# Shaping a minibinder for a Bacillus PqqD family protein

Our target was a PqqD family protein from the Bacillus cereus group, possibly just one domain of it. The site spanned the exposed edge of a beta strand, the neighbouring sheet face and adjoining helices.

Target sequence: METKYIKNKDVIFTKIESEAVLLDGKGGTYFGLDDVGTFIWNKIEEEMNFNQILEQMLNEYQIEPDSVKQVRVEVTNFIEELERKSLVHRVENND

Starting minibinder, 83 residues: MSEEERERLRRKFEAYRRRGRWLWIVEADESALRRMRELAEEGGLSPEEAMEIVLRENLPKVRRQIRELRREDEEELEAALAA

Structure prediction before any mutation:
């Protein structure tokens, strides 16, 4: 059972090199993402589920096996922050 | 990818992790909402088109605000590590 997050329709994104700026059209709020946040956002737009996103990060950043549990927590916290800010929403699919 | 490149990426990622933040918030901008409404209602643009224009118009200002927030975070991290 894999958790999946989908970009909200009222959010637009512009990439600047490896970073990004978002605008929430519903609230009028701007957000900045650094390199890591932008990487994760791109995977969300590709509709990857959480485990797929984590696997992509482990490979991209050459994360040591001993750090995987902590990185999982940090990625979870970040995506939940995106959800709290209404930038993404969780999908309850079992697939 | 070379061993040197792998190690550089790892160190860069660890620095980002120590900062503890990958997202910055620039406070809500009511003028952005007004501008988007004007473009849609008077300009005949779709909501998405209106949002894209507003983002582009404000991008330099928003980028400066984000850079300042990030600079403050980096200074705080550096001070903590030096202590």

The binder laid its own strand along the target's Tyr30 to Asp34, with helices on either side. All structures and binding effects here were computed, not measured, and could be mistaken. Each variant was compared with the working design, the best one so far.

## 1. F13R

We began in the binder's first helix, where Phe13 rested on the target's Val36, Met57, Tyr61, Ile63 and Val71. In silico, the variant's affinity was on par with the starting design, which stayed. Arginine traded that patch for a salt bridge to the target's Glu64, so the aromatic ring was apparently dispensable.

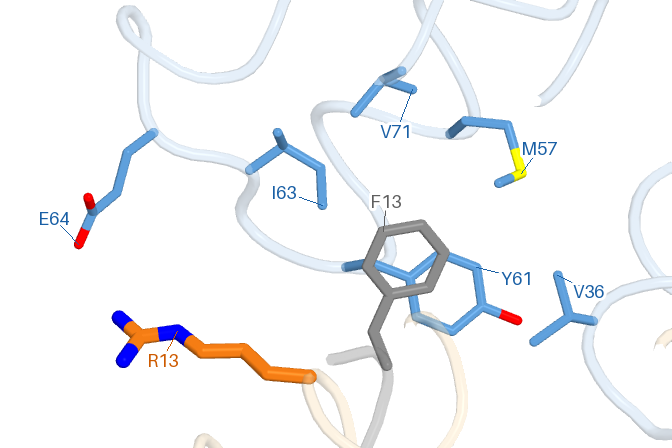
F13R near the target's Val36, Tyr61 and Glu64, with the old side chain gray, the new one orange and target residues blue. In every panel, a dashed line is a polar contact in that particular model; the discussion ignores those that don't recur across predictions.

## 2. R19Y/M51Y

The binder's Arg19 formed a salt bridge with the target's Asp34, while Met51, in the third helix, touched the target's Asp10, Ile12 and Gly25. The predicted verdict was greatly reduced binding. Tyr19 moved to the target's Ile63 and Val71, and Tyr51 hydrogen-bonded to the Gly25 backbone. Either the lost charge pair or the added bulk could have been responsible.

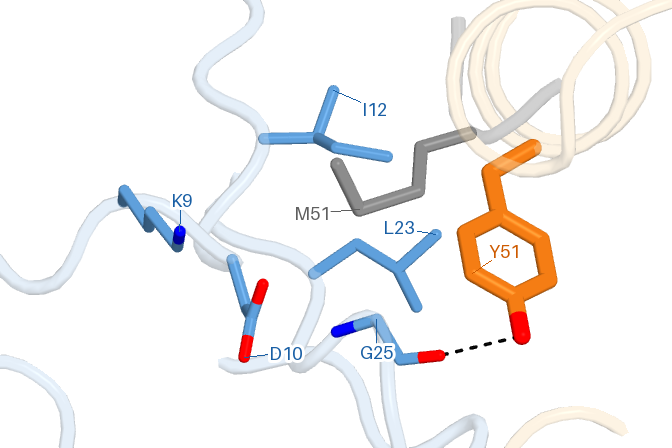
M51Y beside the target's Asp10, Ile12, Leu23 and Gly25.

## 3. Y16F

Tyr16, in the binder's first helix, leaned on the target's Val36. The variant behaved in the model as a binder roughly equivalent to the working design, and was not kept. Phenylalanine held that contact and added the target's Asp35, suggesting the hydroxyl mattered little.

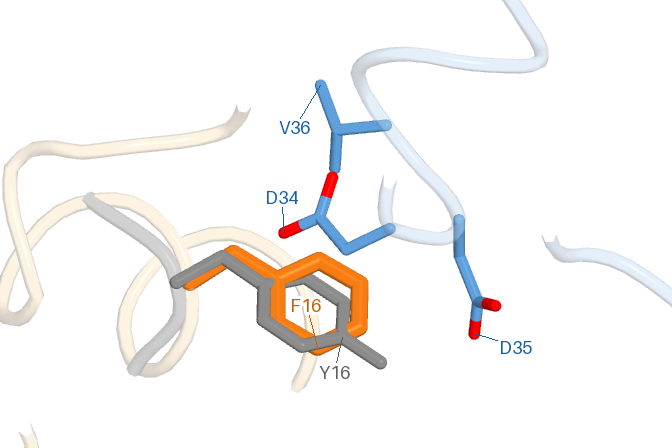
Y16F beside the target's Asp34, Asp35 and Val36.

## 4. A32Y

Ala32, in the binder's second helix, sat against the target's Tyr30. Computed affinity declined steeply. The variant could not be placed reliably on the target, so we had no contacts to read, though a ring may simply have been too large here.

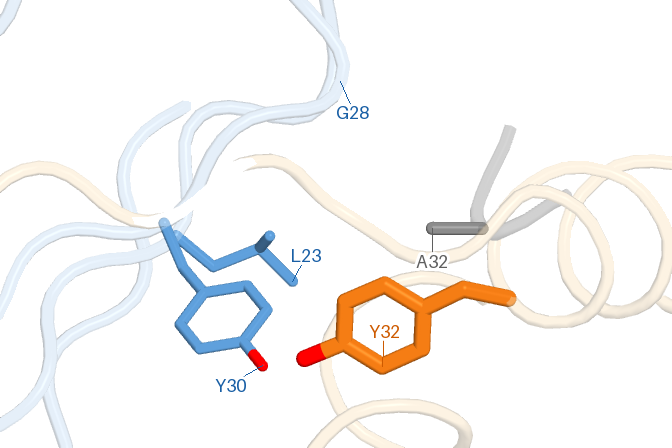
A32Y near the target's Leu23, Gly28 and Tyr30.

## 5. I66T

Ile66, in the binder's third helix, covered the target's Gly32. The predicted verdict was sharply reduced binding. Threonine still touched Gly32, so the contacts alone did not explain this. Glycine leaves room above a strand, and a smaller, polar side chain may have filled it poorly.

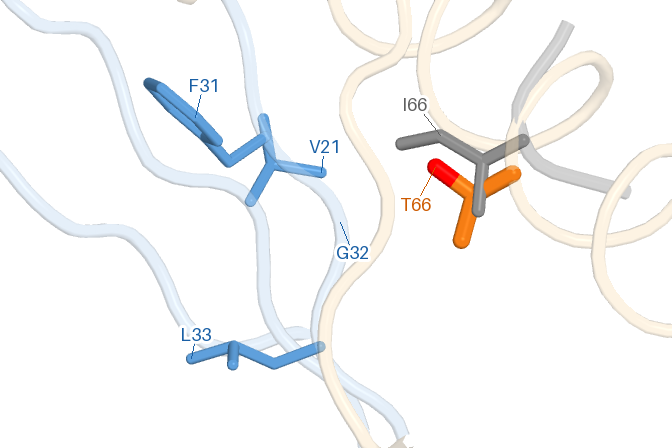
I66T near the target's Val21, Phe31, Gly32 and Leu33.

## 6. I25E

On the binder's strand, Ile25 touched the target's Phe31 and Lys85. This variant behaved as an improved binder in the predictions and became the working design. Glutamate kept both contacts, reached the target's Thr29 and formed a salt bridge with Lys85. Its carboxylate probably suited the lysine better than plain hydrocarbon had.

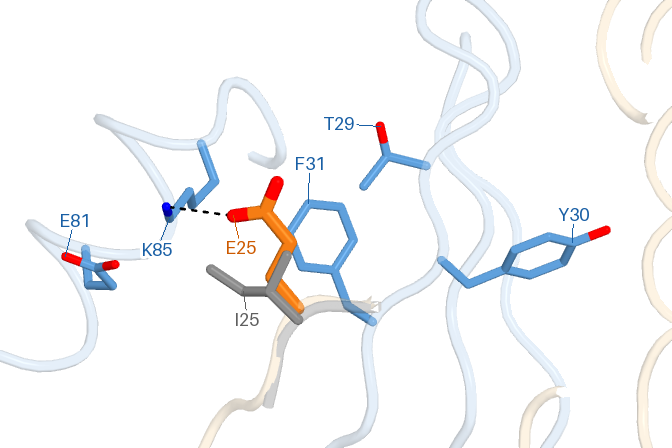
I25E among the target's Thr29, Phe31, Glu81 and Lys85.

## 7. Y16F

This replacement returned with Glu25 in place, where the binder's Tyr16 touched the target's Asp34, Asp35 and Val36. In silico, affinity was on par with the working design, which stayed. Phenylalanine retained only Val36, so brushing the aspartates seemed to count for little.

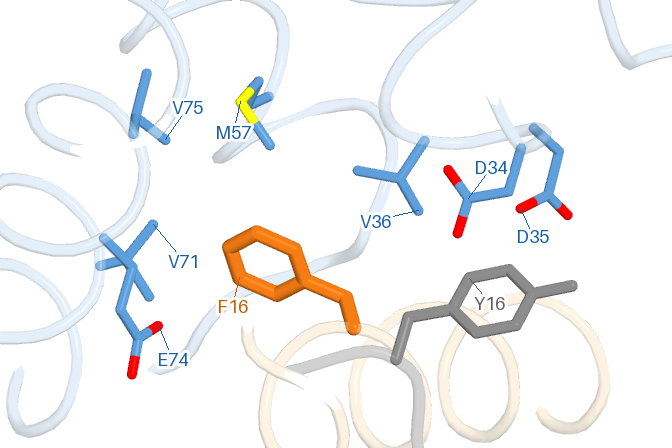
Y16F near the target's Asp34, Asp35 and Val36.

## 8. L23M

Leu23, on the binder's strand, nestled among the target's Phe31, Leu33, Phe78, Glu81 and Leu82. The computed verdict was essentially unchanged binding, and leucine stayed. Methionine kept Phe31, Leu33 and Leu82, evidently a fair substitute in this largely hydrophobic pocket.

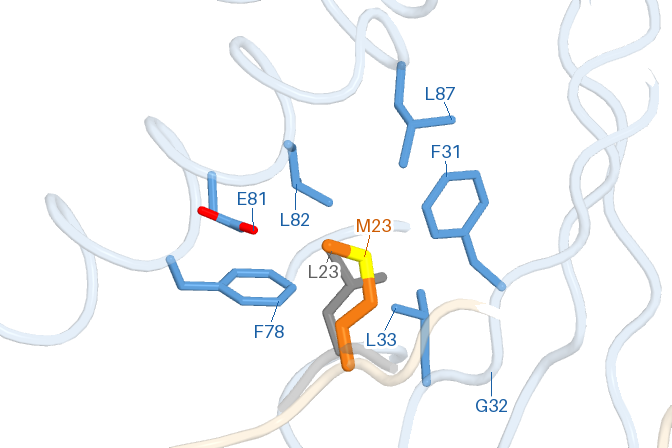
L23M among the target's Phe31, Leu33, Phe78 and Leu82.

## 9. L59A

Leu59, in the binder's third helix, spanned the target's Thr14, Ile16 and Val21. The variant behaved as a compromised binder in the model. Alanine reached only Val21 and was probably too short to cover this stretch of sheet. New salt bridges elsewhere did not compensate.

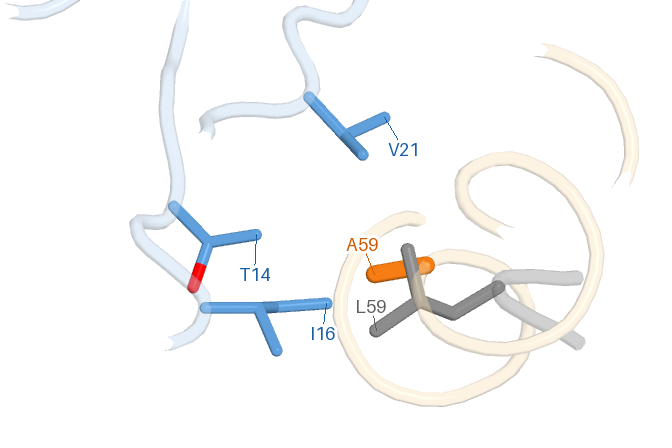
L59A facing the target's Thr14, Ile16 and Val21.

## 10. V26L/N58Y

Both binder residues met the target's Tyr30: Val26 paired with its backbone from the strand, and Asn58 hydrogen-bonded to it from the third helix. Predicted affinity fell far below the working design's. Leu26 kept the pairing and spread to the target's Phe31 and Gly32, while Tyr58 found no lasting partner. The lost hydrogen bond and crowding were both plausible causes.

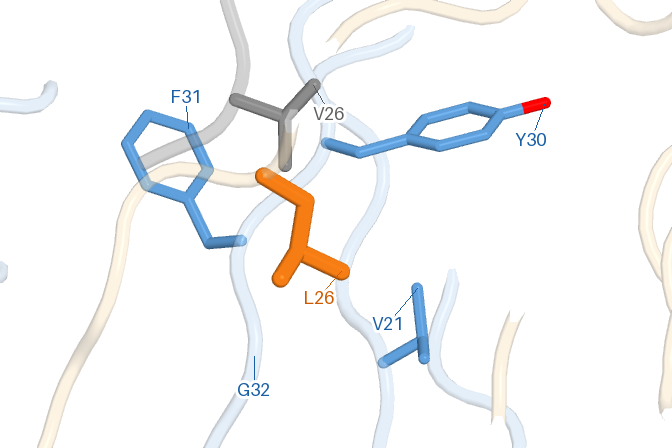
V26L beside the target's Tyr30, Phe31 and Gly32.

## 11. K12H/N58V

Lys12, in the binder's first helix, formed a salt bridge with the target's Asp35, and Asn58 hydrogen-bonded to the target's Tyr30. The modelled verdict was greatly reduced binding. Both new residues touched the same partners, but without those polar bonds. A second heavy loss involving Asn58 cast suspicion on that position, though neither variant isolated it.

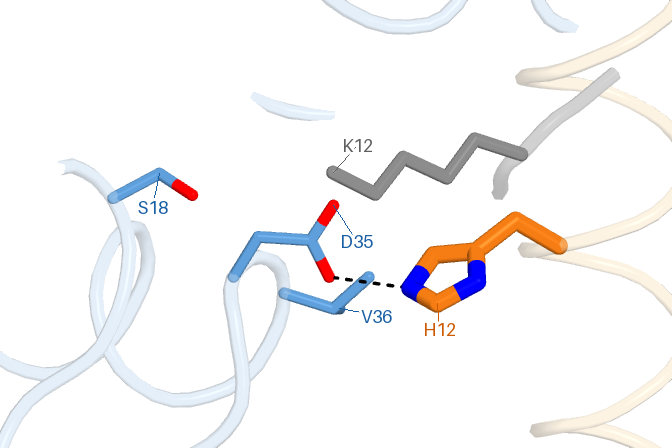
K12H near the target's Ser18, Asp35 and Val36.

## 12. E14S

Glu14, in the binder's first helix, only grazed the target's Ser67. The variant behaved in silico much like the working design, which stayed. Serine made no consistent contact, as we might expect at the fringe of an interface.

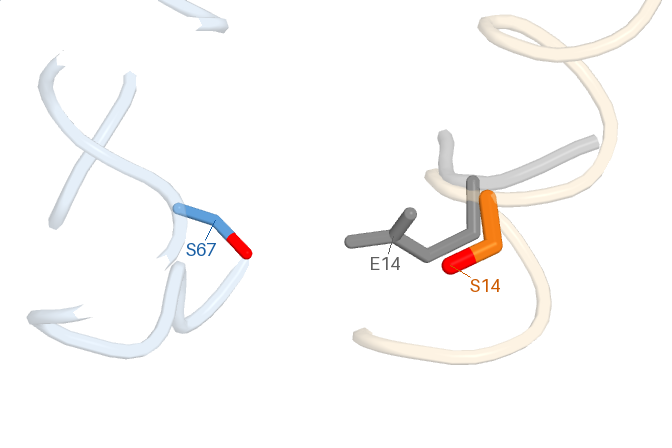
E14S near the target's Ser67.

## 13. L23W/L59M

The binder's Leu23 occupied the pocket by the target's Phe31 and Phe78, and Leu59 covered the target's Thr14, Ile16 and Val21. Computed affinity declined. Met59 preserved its contacts, whereas Trp23 lost the target's Leu33 and Leu82 and reached Lys85. Tryptophan may have been too bulky to settle in, although the methionine could have contributed.

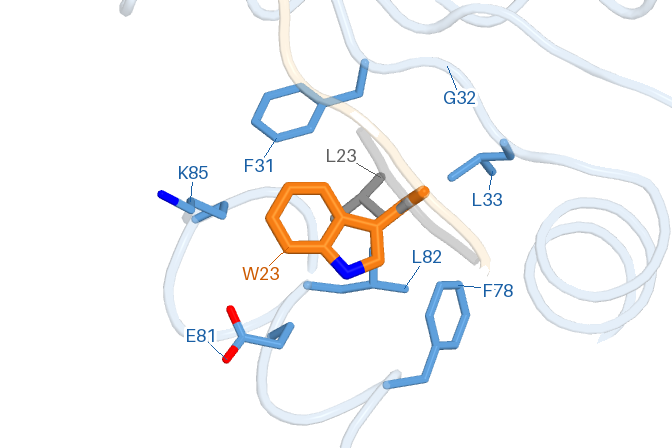
L23W near the target's Phe31, Leu33, Leu82 and Lys85.

## 14. W24Y/L55H

On the binder's strand, Trp24 paired with the target's Gly32 backbone and touched Asp34. Leu55, in the third helix, lay on the target's Ile12, Phe13, Thr14, Leu23 and Tyr30. The predicted verdict was reduced binding. Tyr24 kept the pairing but left Asp34, and His55 hydrogen-bonded to Thr14 and Tyr30. A polar ring may have suited that greasy surface poorly, but either replacement could have been at fault.

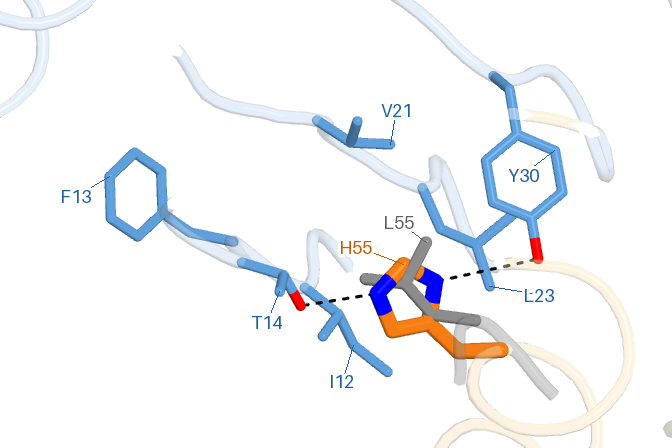
L55H among the target's Ile12, Thr14, Leu23 and Tyr30.

## 15. K12L

Here the binder's Lys12, salt-bridged to the target's Asp35, was replaced alone. The variant was modelled as an equivalent binder and was not kept. Leucine had no regular contact with the target, so the bridge looked expendable. That pointed further toward Asn58 as the source of the loss in variant 11.

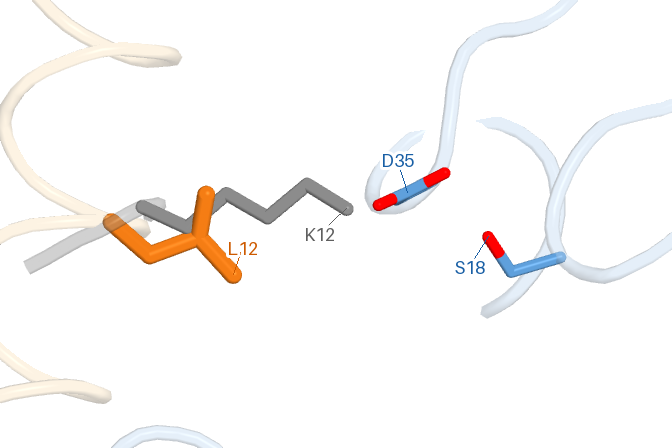
K12L near the target's Ser18 and Asp35.

## 16. A32R

We returned to the binder's Ala32, against the target's Tyr30. In silico, affinity declined relative to the working design. Arginine still touched Tyr30, so no lost contact there explained it. Taken with the tyrosine result, this suggested limited room, with a flexible chain accommodated less badly than a rigid ring.

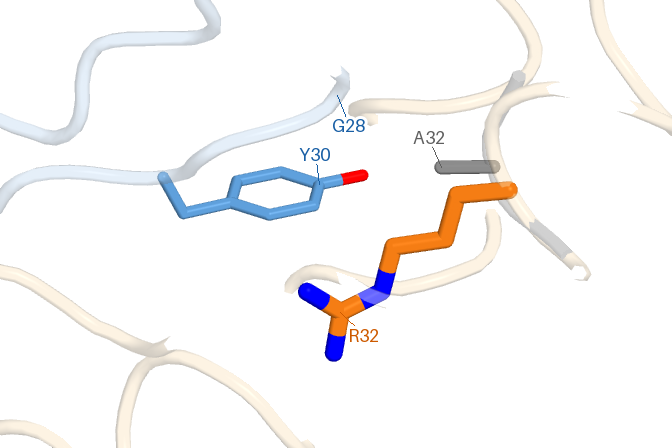
A32R beside the target's Gly28 and Tyr30.

## 17. F13R/L23M

The binder's Phe13 lay on the patch around the target's Val36 and Tyr61, and Leu23 in the pocket by the target's Phe31. The predicted verdict was improved binding, and this became the working design. Arg13 had no stable partner, while Met23 touched the target's Phe31, Leu33, Glu81 and Leu82. Elsewhere, the binder's Arg19 and Ala28 gained hydrogen bonds involving backbone, with the target's Glu74 and Gly28 respectively.

Each replacement had been neutral alone, though F13R was tested before Glu25 arrived. Together they may have let the binder settle differently, but neither could take sole credit.

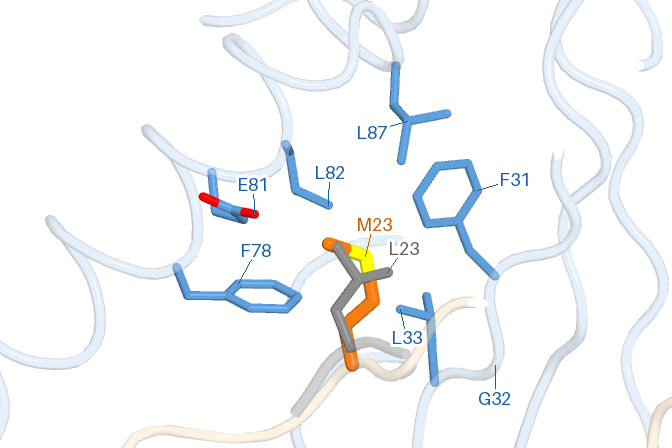
L23M among the target's Phe31, Leu33, Glu81 and Leu82.

## 18. M23L/R70H

The binder's Met23 sat in the pocket by the target's Phe31, and Arg70, in the third helix, formed a salt bridge with the target's Glu19. The variant behaved as a compromised binder in the predictions. Leucine regained the target's Phe78 but lost Glu81, and His70 merely skimmed the target's Asp34. Losing the bridge was a plausible cause, as was undoing the previous combination.

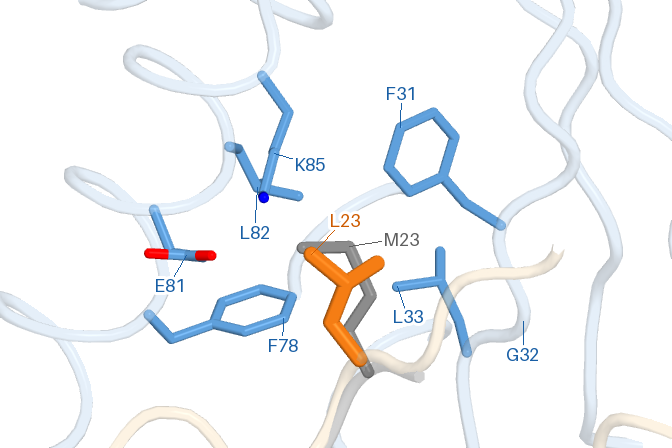
M23L among the target's Phe31, Phe78, Glu81 and Leu82.

## What this target wanted

The best design was variant 17, carrying F13R/L23M/I25E. It was predicted to bind better than the start, with a confidently modelled interface.

Final sequence: MSEEERERLRRKREAYRRRGRWMWEVEADESALRRMRELAEEGGLSPEEAMEIVLRENLPKVRRQIRELRREDEEELEAALAA

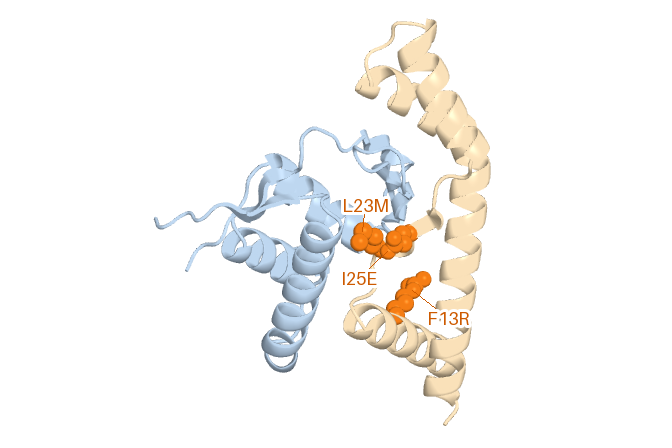
The final complex, with the target pale blue, the binder pale orange and side chains that differ from the start as orange spheres.

The predictions favored a binder that paired its backbone with the target's Gly28, Tyr30, Gly32 and Asp34. Along that stretch, binder position 23 suited methionine or leucine, and position 25 an acid facing the target's Lys85. The binder's Trp22 sat among the target's Val36, Ile40, Val75 and Phe78, but was never varied.

Across the sheet, they favored sizeable hydrophobic side chains at binder positions 59 and 66, and a small one at 32. Evidence from paired replacements, and so less certain, supported keeping the binder's Met51 and Leu55, Asn58 beside the target's Tyr30, and Arg70 opposite the target's Glu19. Binder positions 12, 13, 14 and 16 were more forgiving.

The changes to avoid, by these predictions, were bulk at binder position 32, a shortened side chain at 59, a smaller polar one at 66 and, more tentatively, tryptophan at 23.